# Mutations in a nanobody designed against a Sphingomonas GNAT family N-acetyltransferase

Target, a GNAT family N-acetyltransferase from Sphingomonas: MTIIDDRDNHGKMTHQDMKPDRITFRDECPADAAVIRRAHASHWRAPPGFDLPAALLAPLLDQQHRLQERHIAATHPGADRRMIITDGVAVGRICLNRDARPWQIVDFALVVDAQGLGIGRAVLNAVKDEAARAGAAILLEVARDNARAQAFYHRAGFGPAGGDSGTHFRLMWSIG

Starting nanobody, numbered sequentially along its chain: EVQLVESGGGLVQAGGSLRLSCVASGIDISDHLSAWYRQPPGNERDWVATILGEIIFYADSVKGRFTVSRDNAKNTLYLQMNSLEPEDTATYYCWDQKGNIWGQGTLVTVSS

The predicted pose of the binder on its target:
Amino acid sequence: MTIIDDRDNHGKMTHQDMKPDRITFRDECPADAAVIRRAHASHWRAPPGFDLPAALLAPLLDQQHRLQERHIAATHPGADRRMIITDGVAVGRICLNRDARPWQIVDFALVVDAQGLGIGRAVLNAVKDEAARAGAAILLEVARDNARAQAFYHRAGFGPAGGDSGTHFRLMWSIG
Amino acid sequence: EVQLVESGGGLVQAGGSLRLSCVASGIDISDHLSAWYRQPPGNERDWVATILGEIIFYADSVKGRFTVSRDNAKNTLYLQMNSLEPEDTATYYCWDQKGNIWGQGTLVTVSS
């Protein structure tokens, strides 16, 4: 499941050679759990008409994170779990399953403070460069009601992959 | 395709009990945040209960009378409603957060 929403990317000037910001990746480790939880919480969808006090919301967000981690571990055990680093600080995570073709972005999330700064696009470009060198297409799923993420991926050259579900579109990027 | 289908509604006397079911198909809801809602006749849809894994919340109006549970093997969410009151009369809906989808609803009528 993919939960990226980087709003700044659709309107940001993109003179790539003028931006010194570089992202790097490193392997996820247990100490990263707090950053990953914060990144997942930034994409929280409150139940309609549900006004939960903040003290009660934190356990829900923690439980949602734990269940998502178990799901990824069960369904994509070989996935490459990478922390997204900018300016020496971990700001999010991308999980990339490269065990089969196409490659699959399984999880892609940034903490709220890192959104709208072009980081999501930089990450996606780096992954596209890797996939191109490997001769691989990239598949992901995006929620049908997440128009901003859909627009983000379409601007990045992803198009319909077929096999959509009632809840998600399947999008694919390929060299060519 | 992806659906949530509620069932188990009907006519019941005040003080009675009903068990509602919400069967999901085309989507596995085991690890999803799910919720029950109700819409009394002529009124807005009100939140009833939320479940995520072991964590469950209830609206104050149903706490102690309603119980949410889940059978992951059947991909089904349940709402056990006890000590029903006429004000519990409503169409009951289930909702899945991840899919942002609703069932079509099942009518519960509690007679006084």

All structures and binding outcomes here are computed, and none has been checked by experiment.

## Round 1: p.Phe57Leu/p.Ile101Ser

The starting nanobody is the first template. Its Phe57, in CDR2, rests against the target's helical Leu56 and Leu60, while Ile101, in CDR3, only grazes target Thr167. The predicted consequence of p.Phe57Leu/p.Ile101Ser is weakened binding, and the pair is dropped. The variant has no reliable modelled pose. Leucine may cover the helix less fully than phenylalanine, but serine could equally be responsible.

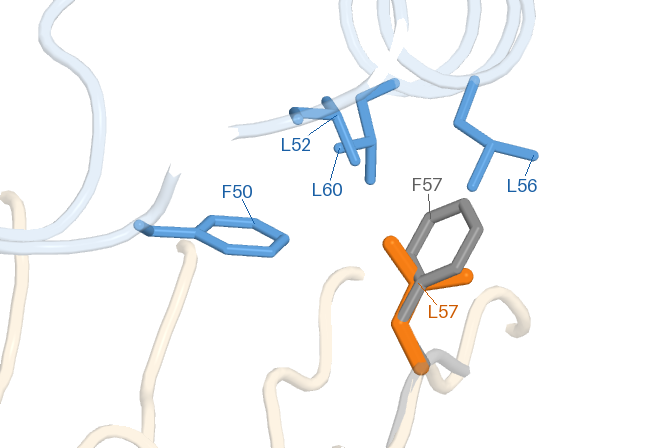
The p.Phe57Leu mutation, with the old side chain in gray, the new in orange and target Phe50, Leu52, Leu56 and Leu60 in blue. These views use one predicted model apiece and draw its polar contacts as dashes; some don't hold up in repeat predictions, and the text doesn't count them.

## Round 2: p.Phe57Met/p.Ile101His

The same binder positions now receive methionine, in place of the ring on the target's leucines, and histidine, in place of the isoleucine near Thr167. As for this pair, the binder ends up binding far worse in the prediction, so the template stays. No dependable pose emerges. Flexible methionine may be a poor substitute for a rigid ring, although its effect cannot be separated from that of histidine.

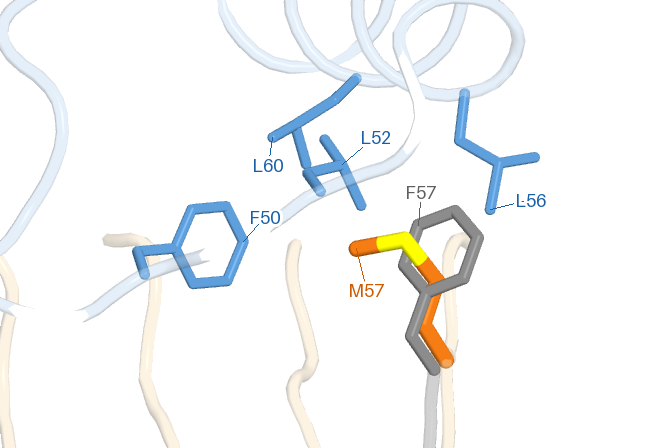
The p.Phe57Met mutation beside target Phe50, Leu52, Leu56 and Leu60.

## Round 3: p.Ile101Gln

Here binder Ile101, with its marginal contact to target Thr167, changes alone. Introducing p.Ile101Gln brings a large decline in predicted binding, and it is discarded. The variant cannot be placed with confidence, and so faint an original contact does not explain the loss. A nonpolar side chain here may support the shape of CDR3 itself, which would also mean that the earlier losses need not stem from position 57.

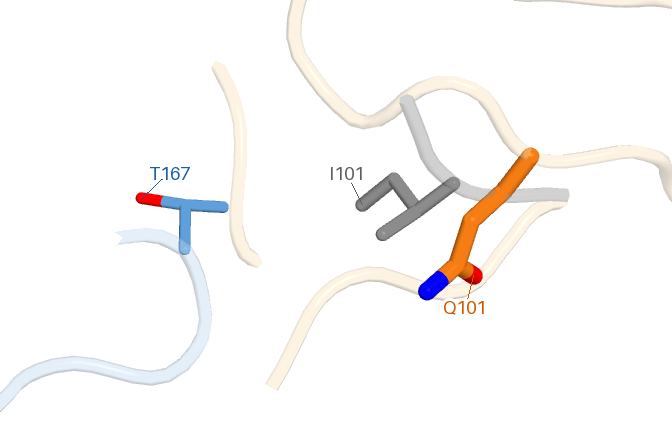
The p.Ile101Gln mutation near target Thr167.

## Round 4: p.Glu54Tyr/p.Ile55Asp

In CDR2, Glu54 just brushes target Gln63, whereas Ile55 lies against Pro59, Leu60 and Gln63 of the target helix. Set against the template, the p.Glu54Tyr/p.Ile55Asp variant is predicted to bind much more weakly and is not kept. Its pose is uncertain. Pressing a charged aspartate against proline and leucine would plausibly cost hydration without adequate return, though the bulky tyrosine may contribute too.

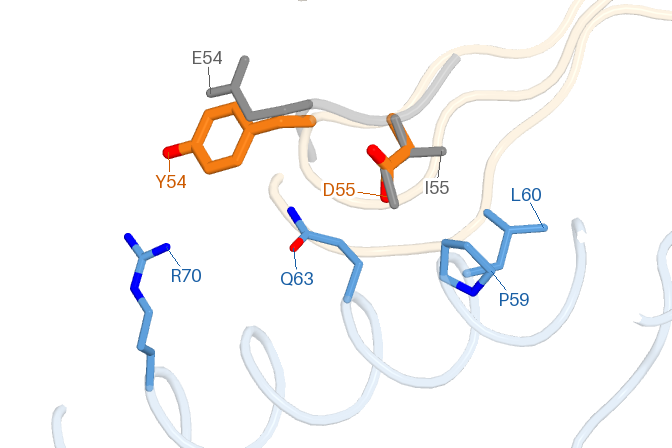
The p.Glu54Tyr/p.Ile55Asp variant laid onto the template's pose, with target Pro59, Leu60, Gln63 and Arg70.

## Round 5: p.Asn100Ser

Asn100, in CDR3, leans on target Arg45 and forms a hydrogen bond with target Asp145. Next to the template, the p.Asn100Ser variant is predicted to bind the target worse, so asparagine remains. No trustworthy pose is found. Serine can also donate a hydrogen bond, but it is shorter and may fail to span the gap to these target loops.

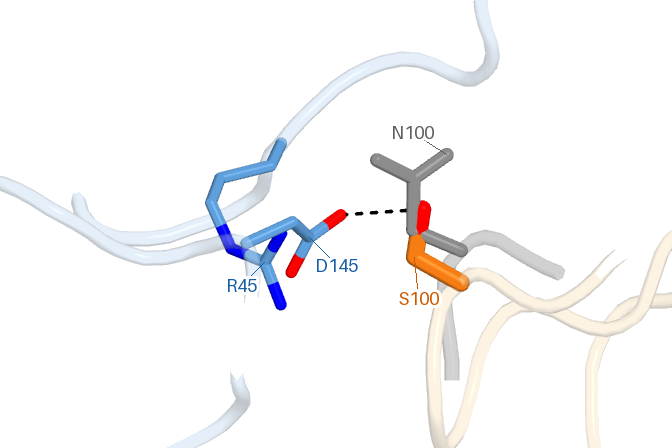
The p.Asn100Ser mutation with target Arg45 and Asp145.

## Round 6: p.Ile27Phe/p.Leu33Phe

Both mutations fall in CDR1, where Ile27 lightly touches target Thr167 and Leu33 sits against target Trp44. With p.Ile27Phe/p.Leu33Phe, the modelled association seems to deteriorate sharply, and the template is unchanged. The complex has no convincing pose. Both sites stay hydrophobic, so size or shape is the likelier problem: either ring could crowd the interface or distort the binder's loop.

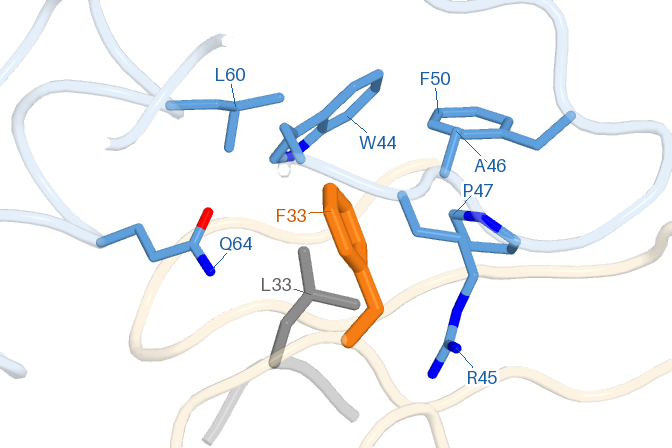
The p.Leu33Phe mutation among target Trp44, Arg45, Ala46, Pro47, Phe50, Leu60 and Gln64.

## Round 7: p.Gly53Asp

Gly53, in CDR2, makes only glancing contact with target Gln63 and Leu67. The predicted consequence of p.Gly53Asp is roughly preserved binding, and the mutation is not adopted. Asp53 hydrogen-bonds to Gln63, and binder Leu33 gains contact with target Pro47 and Leu60. However, binder Phe57 leaves target Leu56, and binder Gln97 stops packing against target Arg45. The gains and losses appear to cancel.

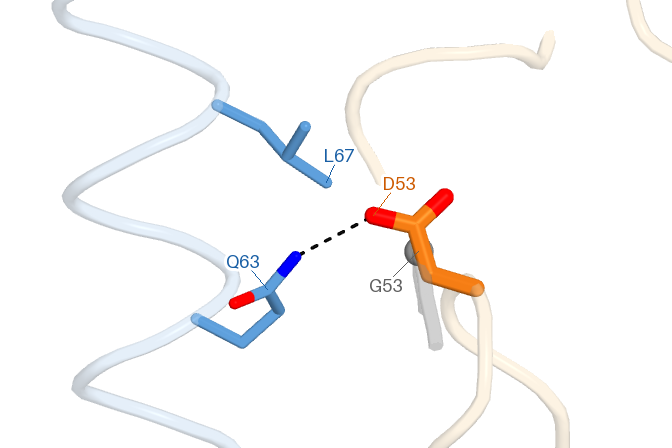
The p.Gly53Asp mutation with target Gln63 and Leu67.

## Round 8: p.Leu52Phe

The binder's Leu52, in CDR2, lies along the target helix at Leu60, Gln63, Gln64 and Leu67. As for p.Leu52Phe, the binder is expected to bind about as well as before, and the template stands. Phenylalanine meets the same residues, while binder Gln97 loses its hydrogen bond to Gln64. The site accommodates a ring, but extra hydrophobic bulk seems to earn little on this partly polar surface.

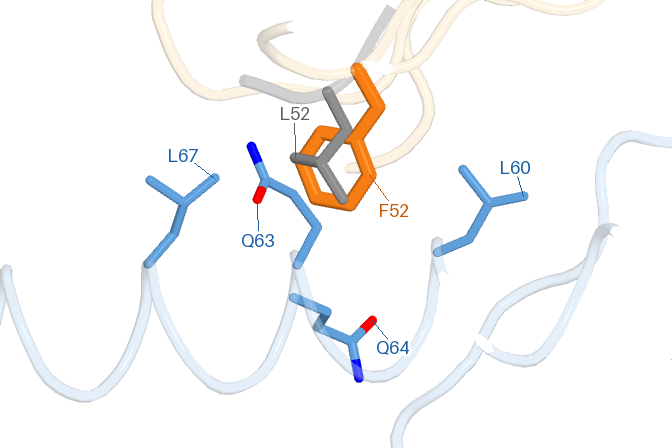
The p.Leu52Phe mutation against target Leu60, Gln63, Gln64 and Leu67.

## Round 9: p.Leu52His/p.Phe57Val

This round changes binder Leu52, facing the helix from Leu60 to Leu67, together with binder Phe57, which covers target Leu56 and Leu60. Introducing p.Leu52His/p.Phe57Val gives a steep decline in predicted binding, and neither mutation is retained. No credible pose results. Since position 52 tolerates a ring, the much smaller valine at 57 is a reasonable suspect, but histidine is not cleared.

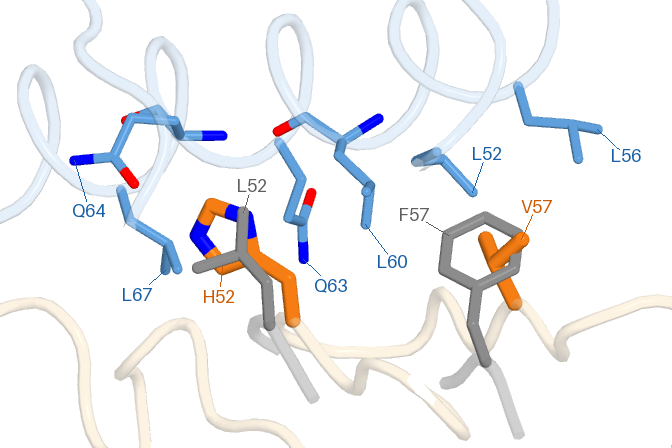
The p.Leu52His/p.Phe57Val mutations with target Leu52, Leu56, Leu60, Gln63, Gln64 and Leu67.

## Round 10: p.Leu52Ser/p.Gly53Gln

Binder Leu52, on target Leu60, Gln63, Gln64 and Leu67, becomes serine, and the neighbouring Gly53, skimming Gln63 and Leu67, becomes glutamine. Against the template, the p.Leu52Ser/p.Gly53Gln variant is predicted to bind more tightly, and it becomes the new template.

Ser52 hydrogen-bonds to Gln63 and Gln64, with its backbone also engaging Gln63, while Gln53 settles against Leu67. Binder Leu33 gains target Pro47 and Leu60. Binder Gln97 gives up its packing and a backbone hydrogen bond with target Arg45, as well as its bond to Gln64. The pair plausibly divides the work, with a small hydroxyl satisfying the target's amides and a longer neighbour covering the leucine, but neither mutation is tested alone.

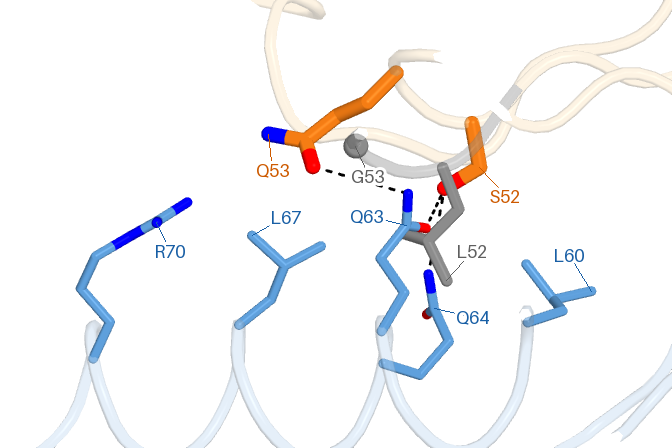
The p.Leu52Ser/p.Gly53Gln mutations with target Leu60, Gln63, Gln64, Leu67 and Arg70.

## Round 11: p.Trp95Tyr/p.Ile101Leu

In CDR3 of this template, Trp95 rests on the target's loop residues Pro47 and Pro48, and Ile101 has no persistent target contact. Next to the template, the p.Trp95Tyr/p.Ile101Leu variant is predicted to bind far better, and both mutations are carried forward.

Tyr95 keeps the proline contacts, Leu101 remains off the target, and binder Asn100 gains contact with target Arg144. These small changes do not account for the size of the gain. Aromatic faces pair well with proline rings, and tyrosine may fit more easily than tryptophan, or leucine may better support CDR3. The credit belongs to the pair.

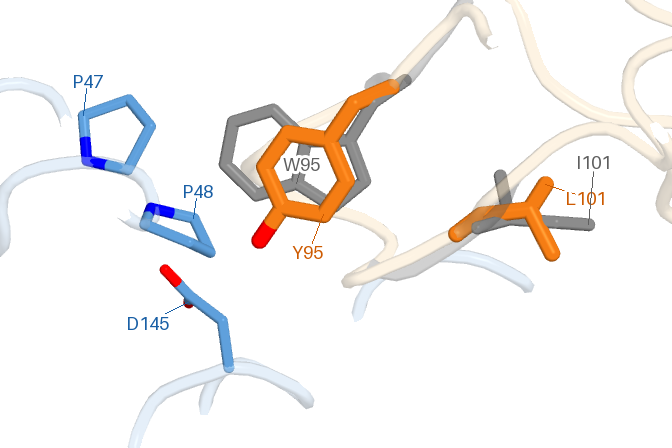
The p.Trp95Tyr/p.Ile101Leu mutations with target Pro47, Pro48 and Asp145.

## Round 12: p.Tyr95Gln/p.Gly99Trp

Binder Tyr95 covers target Pro47 and Pro48, while Gly99, also in CDR3, passes lightly over target Arg144, Gly166 and Thr167. With p.Tyr95Gln/p.Gly99Trp, the modelled association seems to deteriorate greatly, and the variant is set aside. Its placement is unresolved. Glutamine removes the aromatic face from the prolines, and tryptophan may be too large for a site that held glycine. Either could suffice.

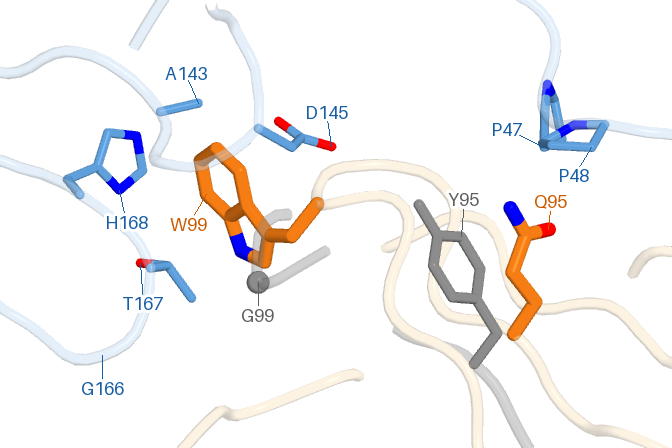
The p.Tyr95Gln/p.Gly99Trp mutations with target Pro47, Pro48, Ala143, Asp145, Gly166, Thr167 and His168.

## Round 13: p.Asp31Val/p.Gln53Glu

In the current template, Asp31 of CDR1 only grazes target Leu67, and Gln53 of CDR2 lightly touches Gln63 and Leu67. The predicted consequence of p.Asp31Val/p.Gln53Glu is weakened binding, so the template is retained.

Both new side chains pack against Leu67, and Glu53 forms a salt bridge with target Arg70. Elsewhere, binder Lys98 loses target Thr167 and binder Asn100 loses target Arg144. An exposed salt bridge often yields little in competition with water, and here it may fail to offset the loosening of CDR3.

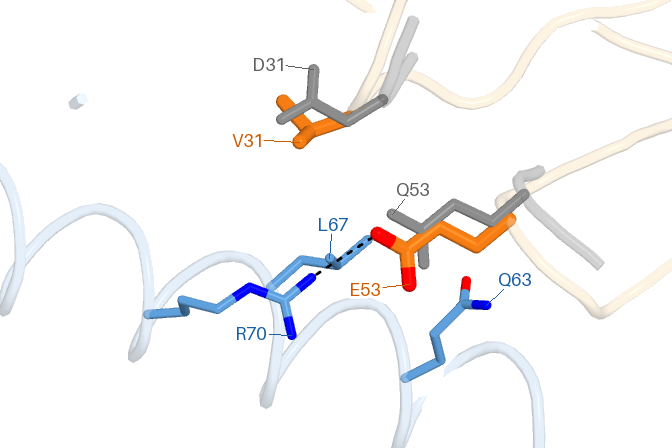
The p.Asp31Val/p.Gln53Glu mutations with target Gln63, Leu67 and Arg70.

## Round 14: p.Lys98Tyr

Lys98, in CDR3, lies against target Thr167. As for p.Lys98Tyr, the binder ends up binding better in the prediction, and this variant becomes the template.

Tyr98 keeps Thr167 and also reaches His168 on a target strand. Binder Asp31 gains packing on target Leu67 and binder Gln97 on target Pro47, while binder Ile27 and Asn100 lose target Thr167 and Arg144, respectively. This single mutation accounts for the improvement, probably because a rigid ring offers the threonine and histidine a broader surface than a flexible lysine does.

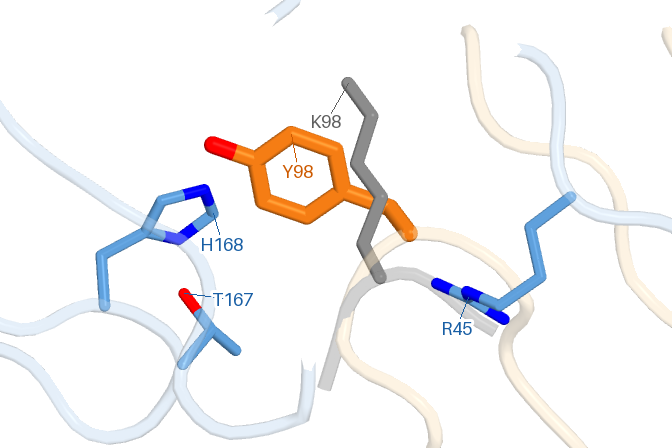
The p.Lys98Tyr mutation with target Arg45, Thr167 and His168.

## Round 15: p.Tyr95Arg/p.Tyr98Asp

Binder Tyr95, on target Pro47 and Pro48, and Tyr98, on target Thr167 and His168, both receive charged residues. Introducing p.Tyr95Arg/p.Tyr98Asp produces a large decline in predicted binding, and the template stays. No pose can be assigned with confidence. The loss of aromatic packing is a likely cause, although the share of each position is unknown.

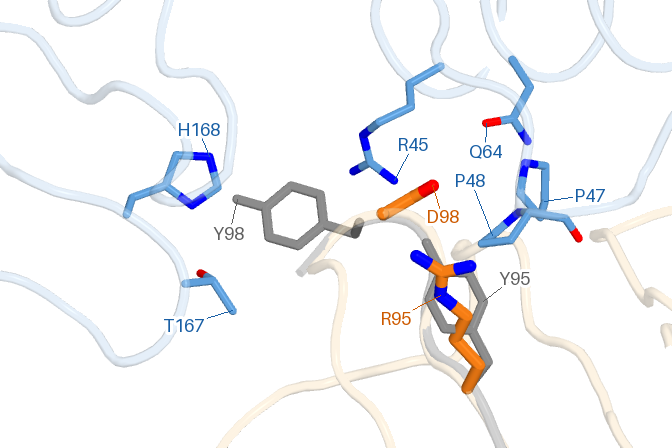
The p.Tyr95Arg/p.Tyr98Asp variant laid onto the template's pose, with target Arg45, Pro47, Pro48, Gln64, Thr167 and His168.

## The final design

The best design overall comes from round 14 and carries p.Leu52Ser/p.Gly53Gln/p.Trp95Tyr/p.Lys98Tyr/p.Ile101Leu. It is predicted to bind far better than the starting nanobody, with a confidently modelled interface.

Final sequence: EVQLVESGGGLVQAGGSLRLSCVASGIDISDHLSAWYRQPPGNERDWVATISQEIIFYADSVKGRFTVSRDNAKNTLYLQMNSLEPEDTATYYCYDQYGNLWGQGTLVTVSS

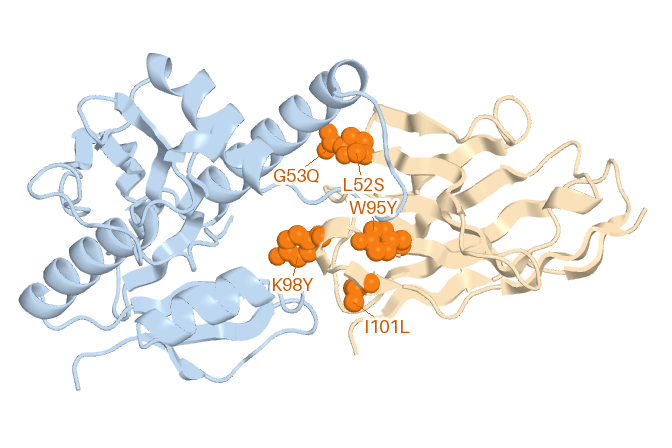
The whole final complex, with the target in pale blue, the binder in pale orange and the side chains that differ from the start as orange spheres.

## What the target asks of a binder

On the target loop from Arg45 to Phe50, the predictions favor aromatic cover. Binder Tyr95 meets Pro47 and Pro48, supported by the framework residues Tyr37 and Trp102 on Pro48 and Trp47 on Phe50. Binder Tyr37 and Gln97 also hydrogen-bond to the loop's backbone, although these framework residues and Gln97 are never varied.

Along the target helix, the predictions favor matching polarity locally. Hydrophobic Leu33, Ile55 and Phe57 of the binder surround target Leu60, while small, polar Ser52 bonds to Gln63 and Gln64 and Gln53 covers Leu67. In CDR3, they favor tyrosine at 98 against target Thr167 and His168, asparagine at 100 for Asp145, and an aliphatic residue at 101, even without a target contact.

The clearest changes to avoid are serine at binder position 100 and glutamine at 101, each predicted to weaken binding on its own. Evidence from paired mutations also argues, less directly, against removing the ring at 57 or 95, placing aspartate at 55 or 98, and adding bulk at 27, 33 or 99. An added hydrogen bond or salt bridge from position 53 brings no predicted gain in the variants where it comes with lost packing elsewhere.